# Reshaping an antibody interface against a Methanobrevibacter transcriptional regulator

A helix-borne tyrosine, able both to stack against side chains and to form hydrogen bonds, is the most distinctive residue of this site on a transcriptional regulator from Methanobrevibacter. The site also offers loop backbone and nonpolar side chains to our binder, an antibody Fv.

Target sequence: MISKEEKLSLAAYVITSTYREKALTVLNENGTMIPKYIAEKCHVRSNHISKTLKELKTHDLIVCINEEAHKGRVYQITPLGCEIISLIPTIKGKTRTELNDLGEVEMK

Starting design: VH: EVQLVESGGGLVQPGGSLRLSCAASGFTFSDNSMHWVRQAPGKGLEWVASINVEIDFTSYADSVKGRFTISADTSKNTAYLQMNSLRAEDTAVYYCARNETFRGGGVAGSGYIDYWGQGTLVTVSS VL: DIQMTQSPSSLSASVGDRVTITCRASQSIGTYLAWYQQKPGKAPKLLIYSASNLQSGVPSRFSGSRSGTDFTLTISSLQPEDFATYYCQQALNYLTFTFGQGTKVEIK

Every structure and outcome here is computed rather than measured. Binder residues are marked heavy or light, and unmarked residues belong to the target. Numbering runs sequentially along each chain, without an antibody numbering scheme.

At the start, heavy CDR-H2 lies against I65, G72 and V74, while CDR-H3 reaches N30, T32, Y37 and V74. The light chain meets the region around N28, along with I65 and the stretch from Q76 to E83. Each trial is compared with the parent sequence, meaning the best design so far.

## Trial 1: heavy G109L

Under heavy G109L, predicted affinity moves upward. The CDR-H3 glycine hydrogen-bonds to T32 backbone to backbone, whereas leucine rests against that residue, plausibly burying its methyl group.

The pose also shifts. Heavy E54 and I55 gain backbone hydrogen bonds to target K71 and N66, respectively, while heavy F102 leaves T32 and heavy R103 leaves Y37. The benefit may therefore extend beyond local packing. The substitution is carried forward.

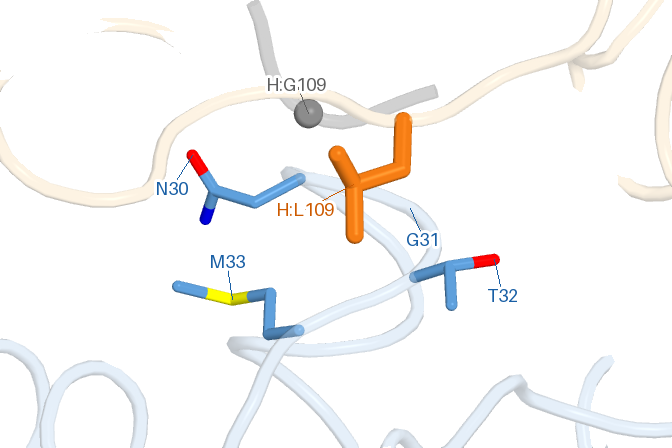
Heavy G109L beside target N30, G31, T32 and M33, with the old side chain gray, the new one orange and target residues blue. Only one of the repeated predictions is pictured each time, with dashes for its possible hydrogen bonds; the text counts only contacts that most of the models share.

## Trial 2: heavy G106W/light L92R

With heavy G106W/light L92R, modelled binding suffers badly. In the parent sequence, heavy G106 grazes Y37, while light L92 in CDR-L3 nestles against I77, P79 and C82 and makes a backbone hydrogen bond to Q76. The variant has no reliable pose and is dropped. Arginine may bring unwelcome charge to a nonpolar patch, though tryptophan's bulk could also be responsible.

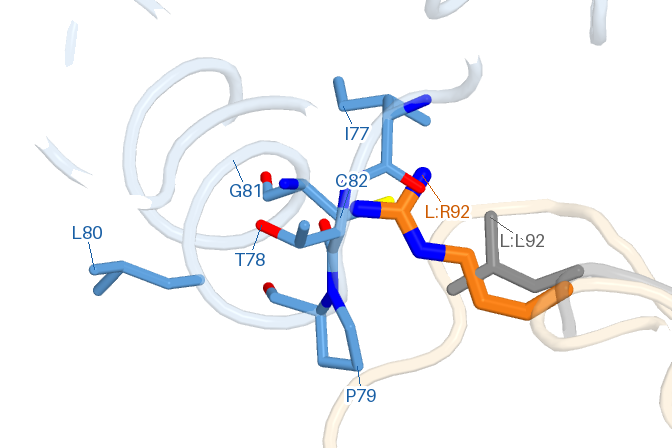
Light L92R laid onto the parent pose, with target I77, T78, P79, L80, G81 and C82.

## Trial 3: heavy I55V/light G30S

Variant heavy I55V/light G30S is predicted to be affinity-enhancing. The smaller valine preserves CDR-H2's contact with V74 and backbone hydrogen bond to N66. In CDR-L1, where glycine only brushes C82, serine settles against it and hydrogen-bonds to N28.

Elsewhere, light L95 gains contact with I65, light L92 loses its hold on Q76 and I77, and light Y94 stops packing against Q76. Serine's new bond is an attractive explanation, but neither substitution is tested alone. Both are kept.

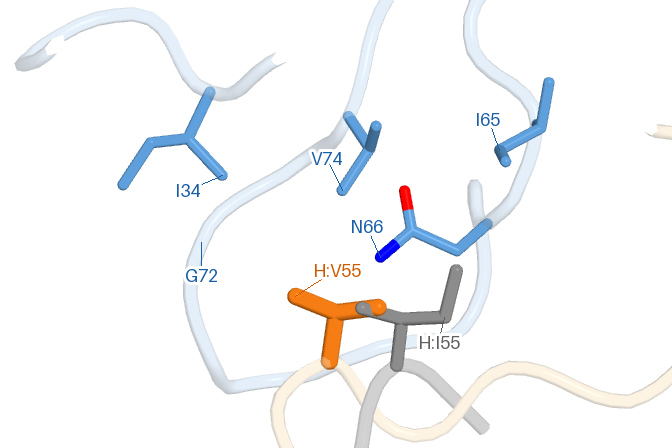
Heavy I55V with target I34, I65, N66, G72 and V74.

## Trial 4: heavy G105N/light S30W

The predicted grip of the heavy G105N/light S30W variant loosens sharply. Tryptophan removes the hydroxyl suited to N28 and may crowd C82. Asparagine replaces a CDR-H3 glycine near Y37, possibly restricting the loop. Without a dependable pose these remain inferences, and the parent sequence stands.

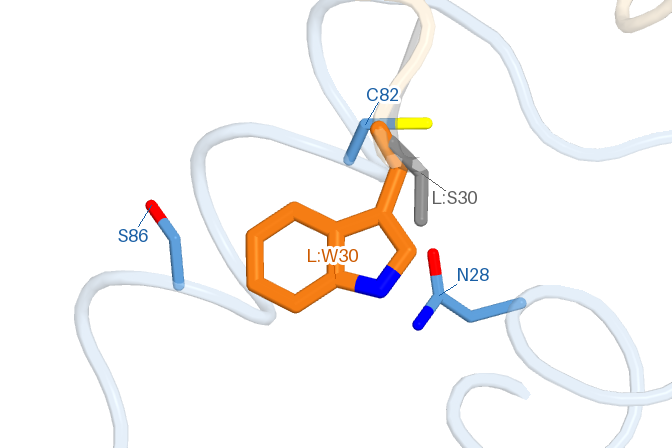
Light S30W laid onto the parent pose, with target N28, C82 and S86.

## Trial 5: heavy V55E/light L95I

Introduce heavy V55E/light L95I and you get a steep decline in computed binding. The original side chains lean on V74 and I65, respectively, but the variant's placement is uncertain. Glutamate may be costly to bury against valine, while isoleucine's branch near the backbone could disturb the fit at I65. Neither is kept.

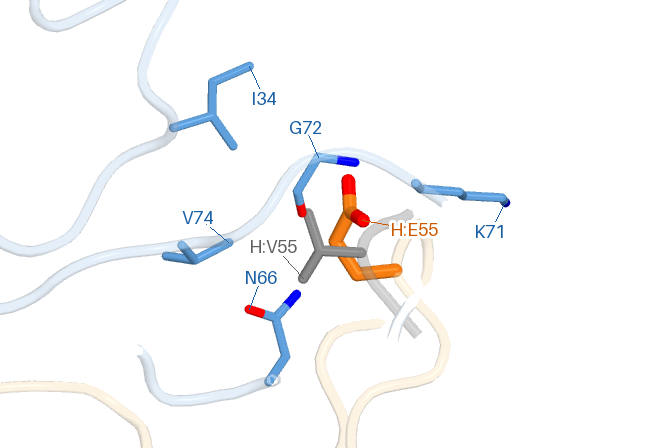
Heavy V55E laid onto the parent pose, with target I34, N66, K71, G72 and V74.

## Trial 6: heavy L109Q/light L92A

Here heavy L109Q/light L92A is evaluated, and the result is a far looser predicted binder than the parent sequence. In that parent, heavy L109 touches T32 and V74 and again shows the backbone bond to T32, while light L92 covers P79 and C82. Making one leucine polar and shortening the other probably sacrifices nonpolar burial. No trustworthy pose emerges, and both leucines stay.

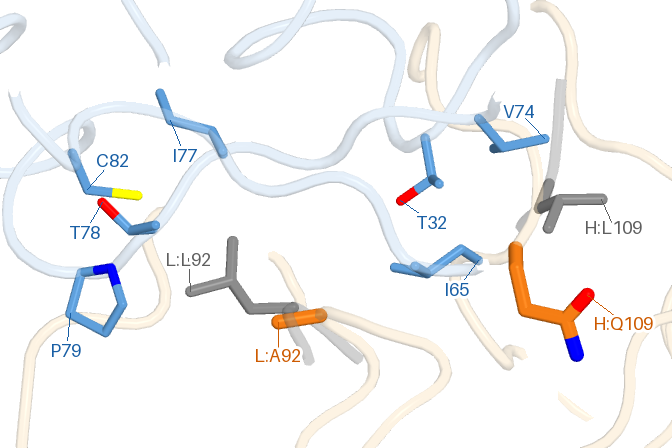
Light L92A and heavy L109Q laid onto the parent pose, with target T32, I65, V74, I77, T78, P79 and C82.

## Trial 7: heavy D56Y

Under heavy D56Y, predicted affinity moves far downward. The CDR-H2 aspartate sits against A69, and the variant cannot be placed reliably. This lone substitution suggests that the position needs a short side chain, or a negative charge near K71. Aspartate stays.

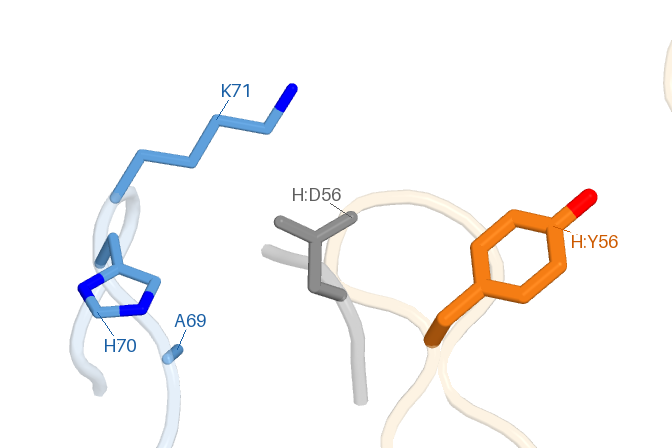
Heavy D56Y with target A69, H70 and K71.

## Trial 8: light Y94G

As for light Y94G, modelled binding suffers greatly. This CDR-L3 tyrosine lies against I65 and makes a backbone hydrogen bond to Q76. Glycine removes the ring and may leave the loop too flexible to hold that bond. The pose becomes uncertain, and tyrosine is retained.

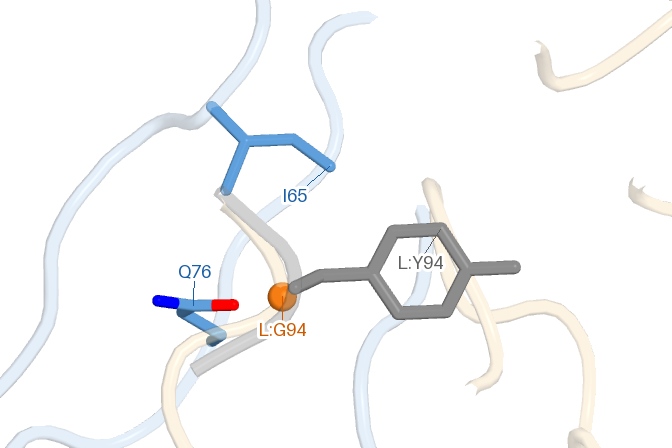
Light Y94G laid onto the parent pose, with target I65 and Q76.

## Trial 9: light S28K

Variant light S28K is predicted to be strongly affinity-lowering. The small CDR-L1 serine rests on P79. You might expect lysine to pair with nearby E83, yet no convincing pose results. Its length or charge may not suit this spot, so serine stays.

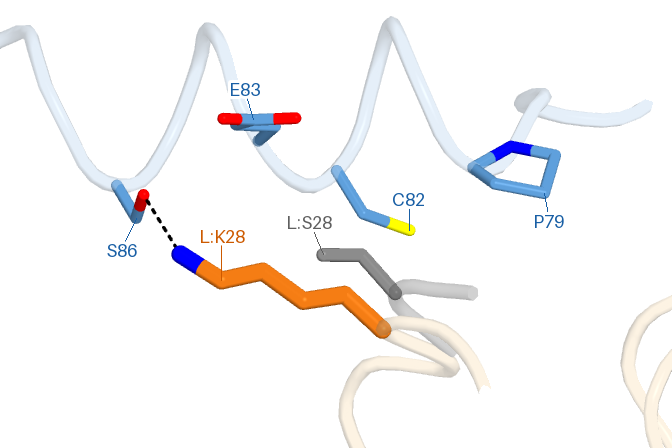
Light S28K with target P79, C82, E83 and S86.

## Trial 10: heavy D56N/light L92Y

The computed grip of the heavy D56N/light L92Y variant loosens drastically. Asparagine keeps aspartate's size beside A69 but removes its charge, while tyrosine puts a rigid ring where leucine fits P79 and C82. Either could explain why the complex is no longer well defined. Both are discarded.

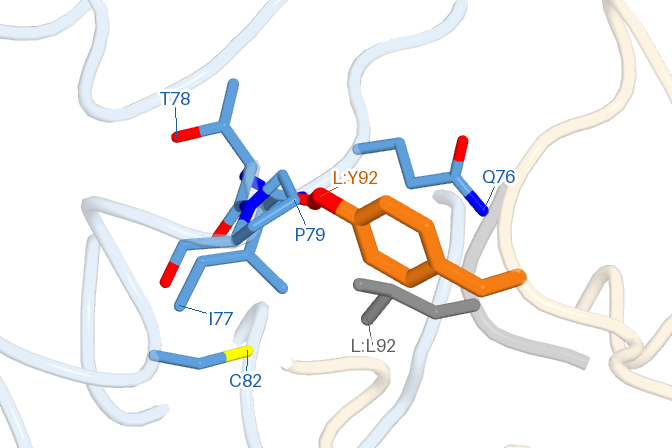
Light L92Y with target Q76, I77, T78, P79 and C82.

## Trial 11: heavy F57L/G105I

Introduce heavy F57L/G105I and you get a decline in predicted binding. Leucine maintains phenylalanine's contact with I65, and isoleucine presses against Y37, which glycine hardly reaches. These contacts do not explain the loss, though a missing ring or a stiffer loop might. The parent sequence is unchanged.

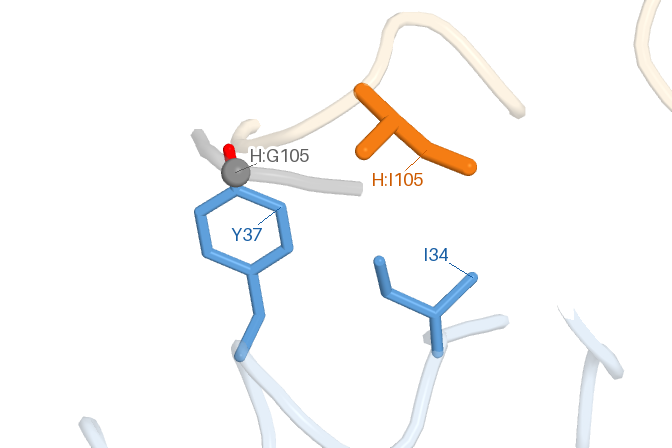
Heavy G105I with target I34 and Y37, the parent laid onto the new pose.

## Trial 12: heavy A108P/light L92M

Next heavy A108P/light L92M is evaluated, and it is expected to bind far more loosely than the parent sequence. Heavy A108 only skims T32 and M33, but proline could distort CDR-H3. Methionine is nonpolar, yet lacks leucine's branched shape against P79 and C82. There is no reliable pose to inspect, and neither is adopted.

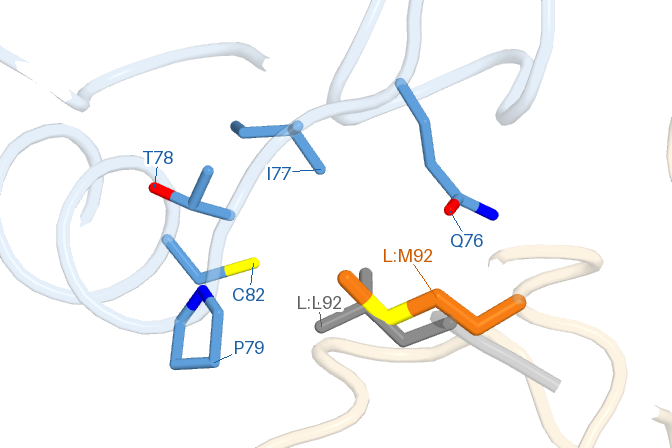
Light L92M with target Q76, I77, T78, P79 and C82.

## Trial 13: heavy F57Y/G106T

Under heavy F57Y/G106T, predicted affinity hardly moves. Tyrosine meets I65 as phenylalanine does, and threonine, like glycine, scarcely reaches Y37. Read alongside trial 11, this is consistent with a preference for a ring at heavy 57, without proving it. The parent sequence stays.

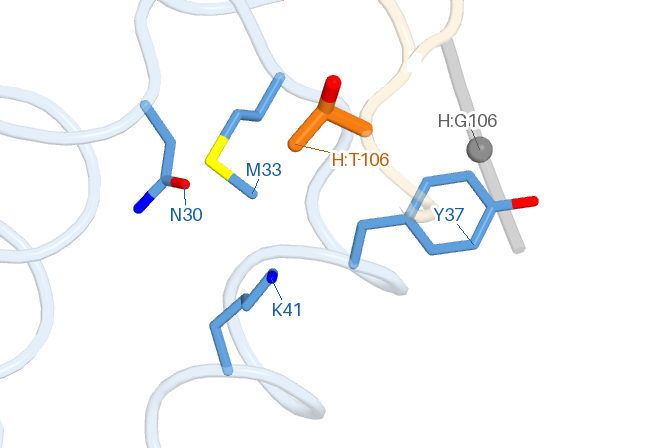
Heavy G106T with target N30, M33, Y37 and K41, the parent laid onto the new pose.

## Trial 14: heavy V107W/light N93D

With heavy V107W/light N93D, modelled binding improves. Valine makes only glancing contact with T32 and M33, whereas tryptophan lies against I34 and Y37, nonpolar and aromatic partners suited to its broad ring. Aspartate preserves asparagine's hydrogen bond to Q76. The added packing may explain the gain, although the new charge could contribute. Both are carried forward.

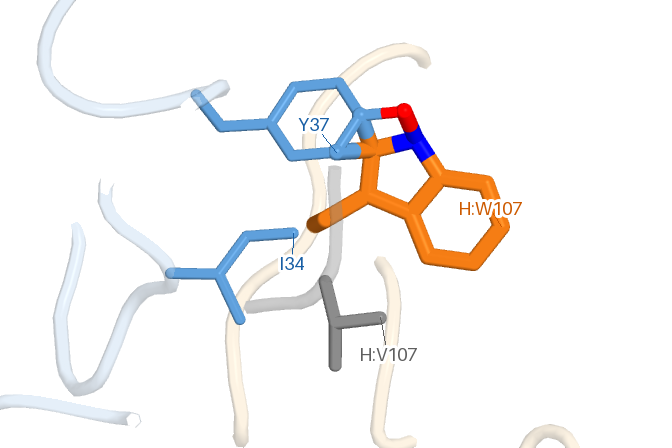
Heavy V107W with target I34 and Y37.

## Trial 15: heavy N32D/G106I

Variant heavy N32D/G106I is computed to be affinity-enhancing. Heavy 32, in CDR-H1, has no consistent target contact before or after. Heavy 106 trades a faint touch on Y37 for faint touches on N30, M33 and K41, and heavy V53 gains a backbone hydrogen bond to K71. The direct contacts explain little, so the benefit may come from loop positioning. Both are kept.

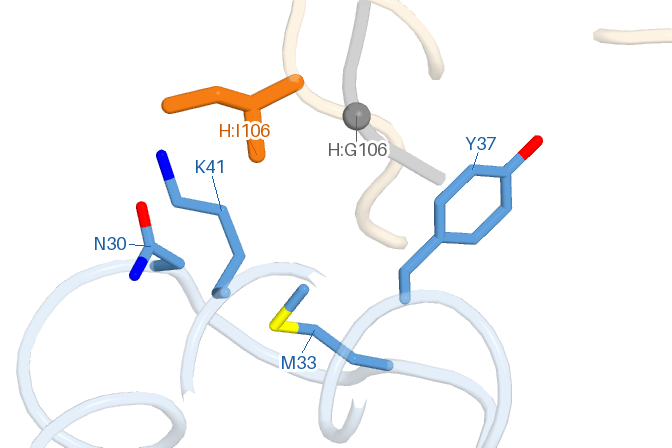
Heavy G106I with target N30, M33, Y37 and K41.

## Trial 16: light Y32H

The predicted grip of the light Y32H variant tightens. The CDR-L1 tyrosine hydrogen-bonds to the backbone of L27, N28 and G31 and leans on N28 and G31. Histidine keeps only the bond to the N28 backbone, and light I2 loses contact with P79. The contacts do not account for the gain, though a smaller ring may fit with less strain. Histidine is adopted.

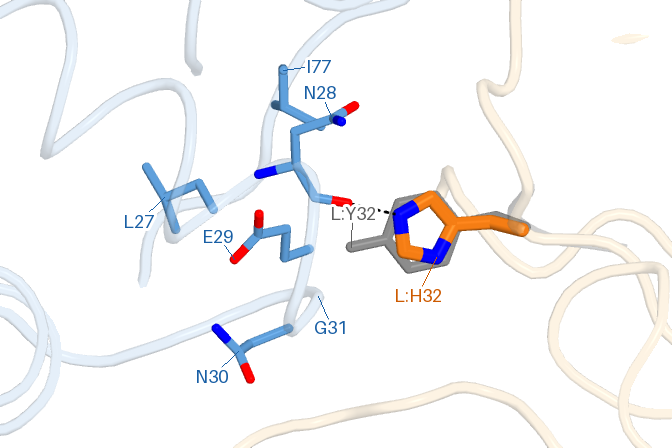
Light Y32H with target L27, N28, E29, N30, G31 and I77.

## Trial 17: heavy W107L/L109Q

Introduce heavy W107L/L109Q and you get a decline in predicted binding. Heavy 107 gives up M33, I34 and Y37 for V74, while heavy 109 loses its backbone bond to T32 and now merely grazes it. Heavy I106 leaves K41, light S28 moves from P79 to C82 and E83, and light I2 regains P79. The new contacts apparently cannot offset the CDR-H3 losses, and both substitutions are rejected.

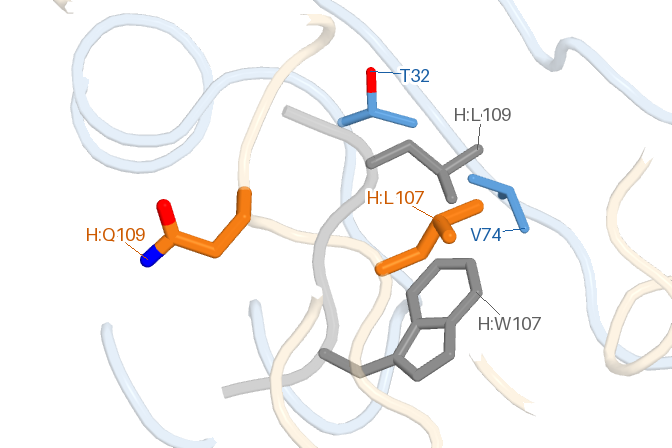
Heavy W107L/L109Q with target T32 and V74, the parent laid onto the new pose.

## What this target wants from a binder

The best design comes from trial 16 and is predicted to bind far better than the start, with a confidently modelled interface. It carries heavy N32D/I55V/G106I/V107W/G109L and light G30S/Y32H/N93D.

Final design: VH: EVQLVESGGGLVQPGGSLRLSCAASGFTFSDDSMHWVRQAPGKGLEWVASINVEVDFTSYADSVKGRFTISADTSKNTAYLQMNSLRAEDTAVYYCARNETFRGGIWALSGYIDYWGQGTLVTVSS VL: DIQMTQSPSSLSASVGDRVTITCRASQSISTHLAWYQQKPGKAPKLLIYSASNLQSGVPSRFSGSRSGTDFTLTISSLQPEDFATYYCQQALDYLTFTFGQGTKVEIK

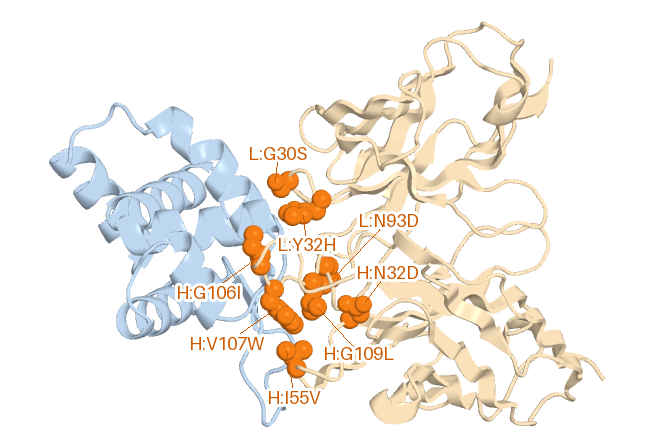
The final complex, with the target pale blue, the binder pale orange and side chains that differ from the start as orange spheres.

The predictions favor large nonpolar side chains in CDR-H3: heavy W107 across M33, I34 and Y37, and heavy L109 on T32. They also favor a compact nonpolar residue at heavy 55 against V74, rings at heavy 57 and light 94 beside light L95 on I65, and leucine at light 92 against I77, P79 and C82.

Around that packing, they favor modestly sized polar residues: light S30 and H32 bonding to target N28, light D93 bonding to Q76, and heavy D56 beside K71. Backbone hydrogen bonds tie CDR-H2 to N66 and K71.

The clearest things to avoid, each tested alone, are tyrosine at heavy 56, lysine at light 28 and glycine at light 94. The predictions also disfavor every variant that replaces light L92, and those with glutamine at heavy 109, glutamate at heavy 55 or tryptophan at light 30. Those substitutions all come with a partner, so treat their individual roles as less certain.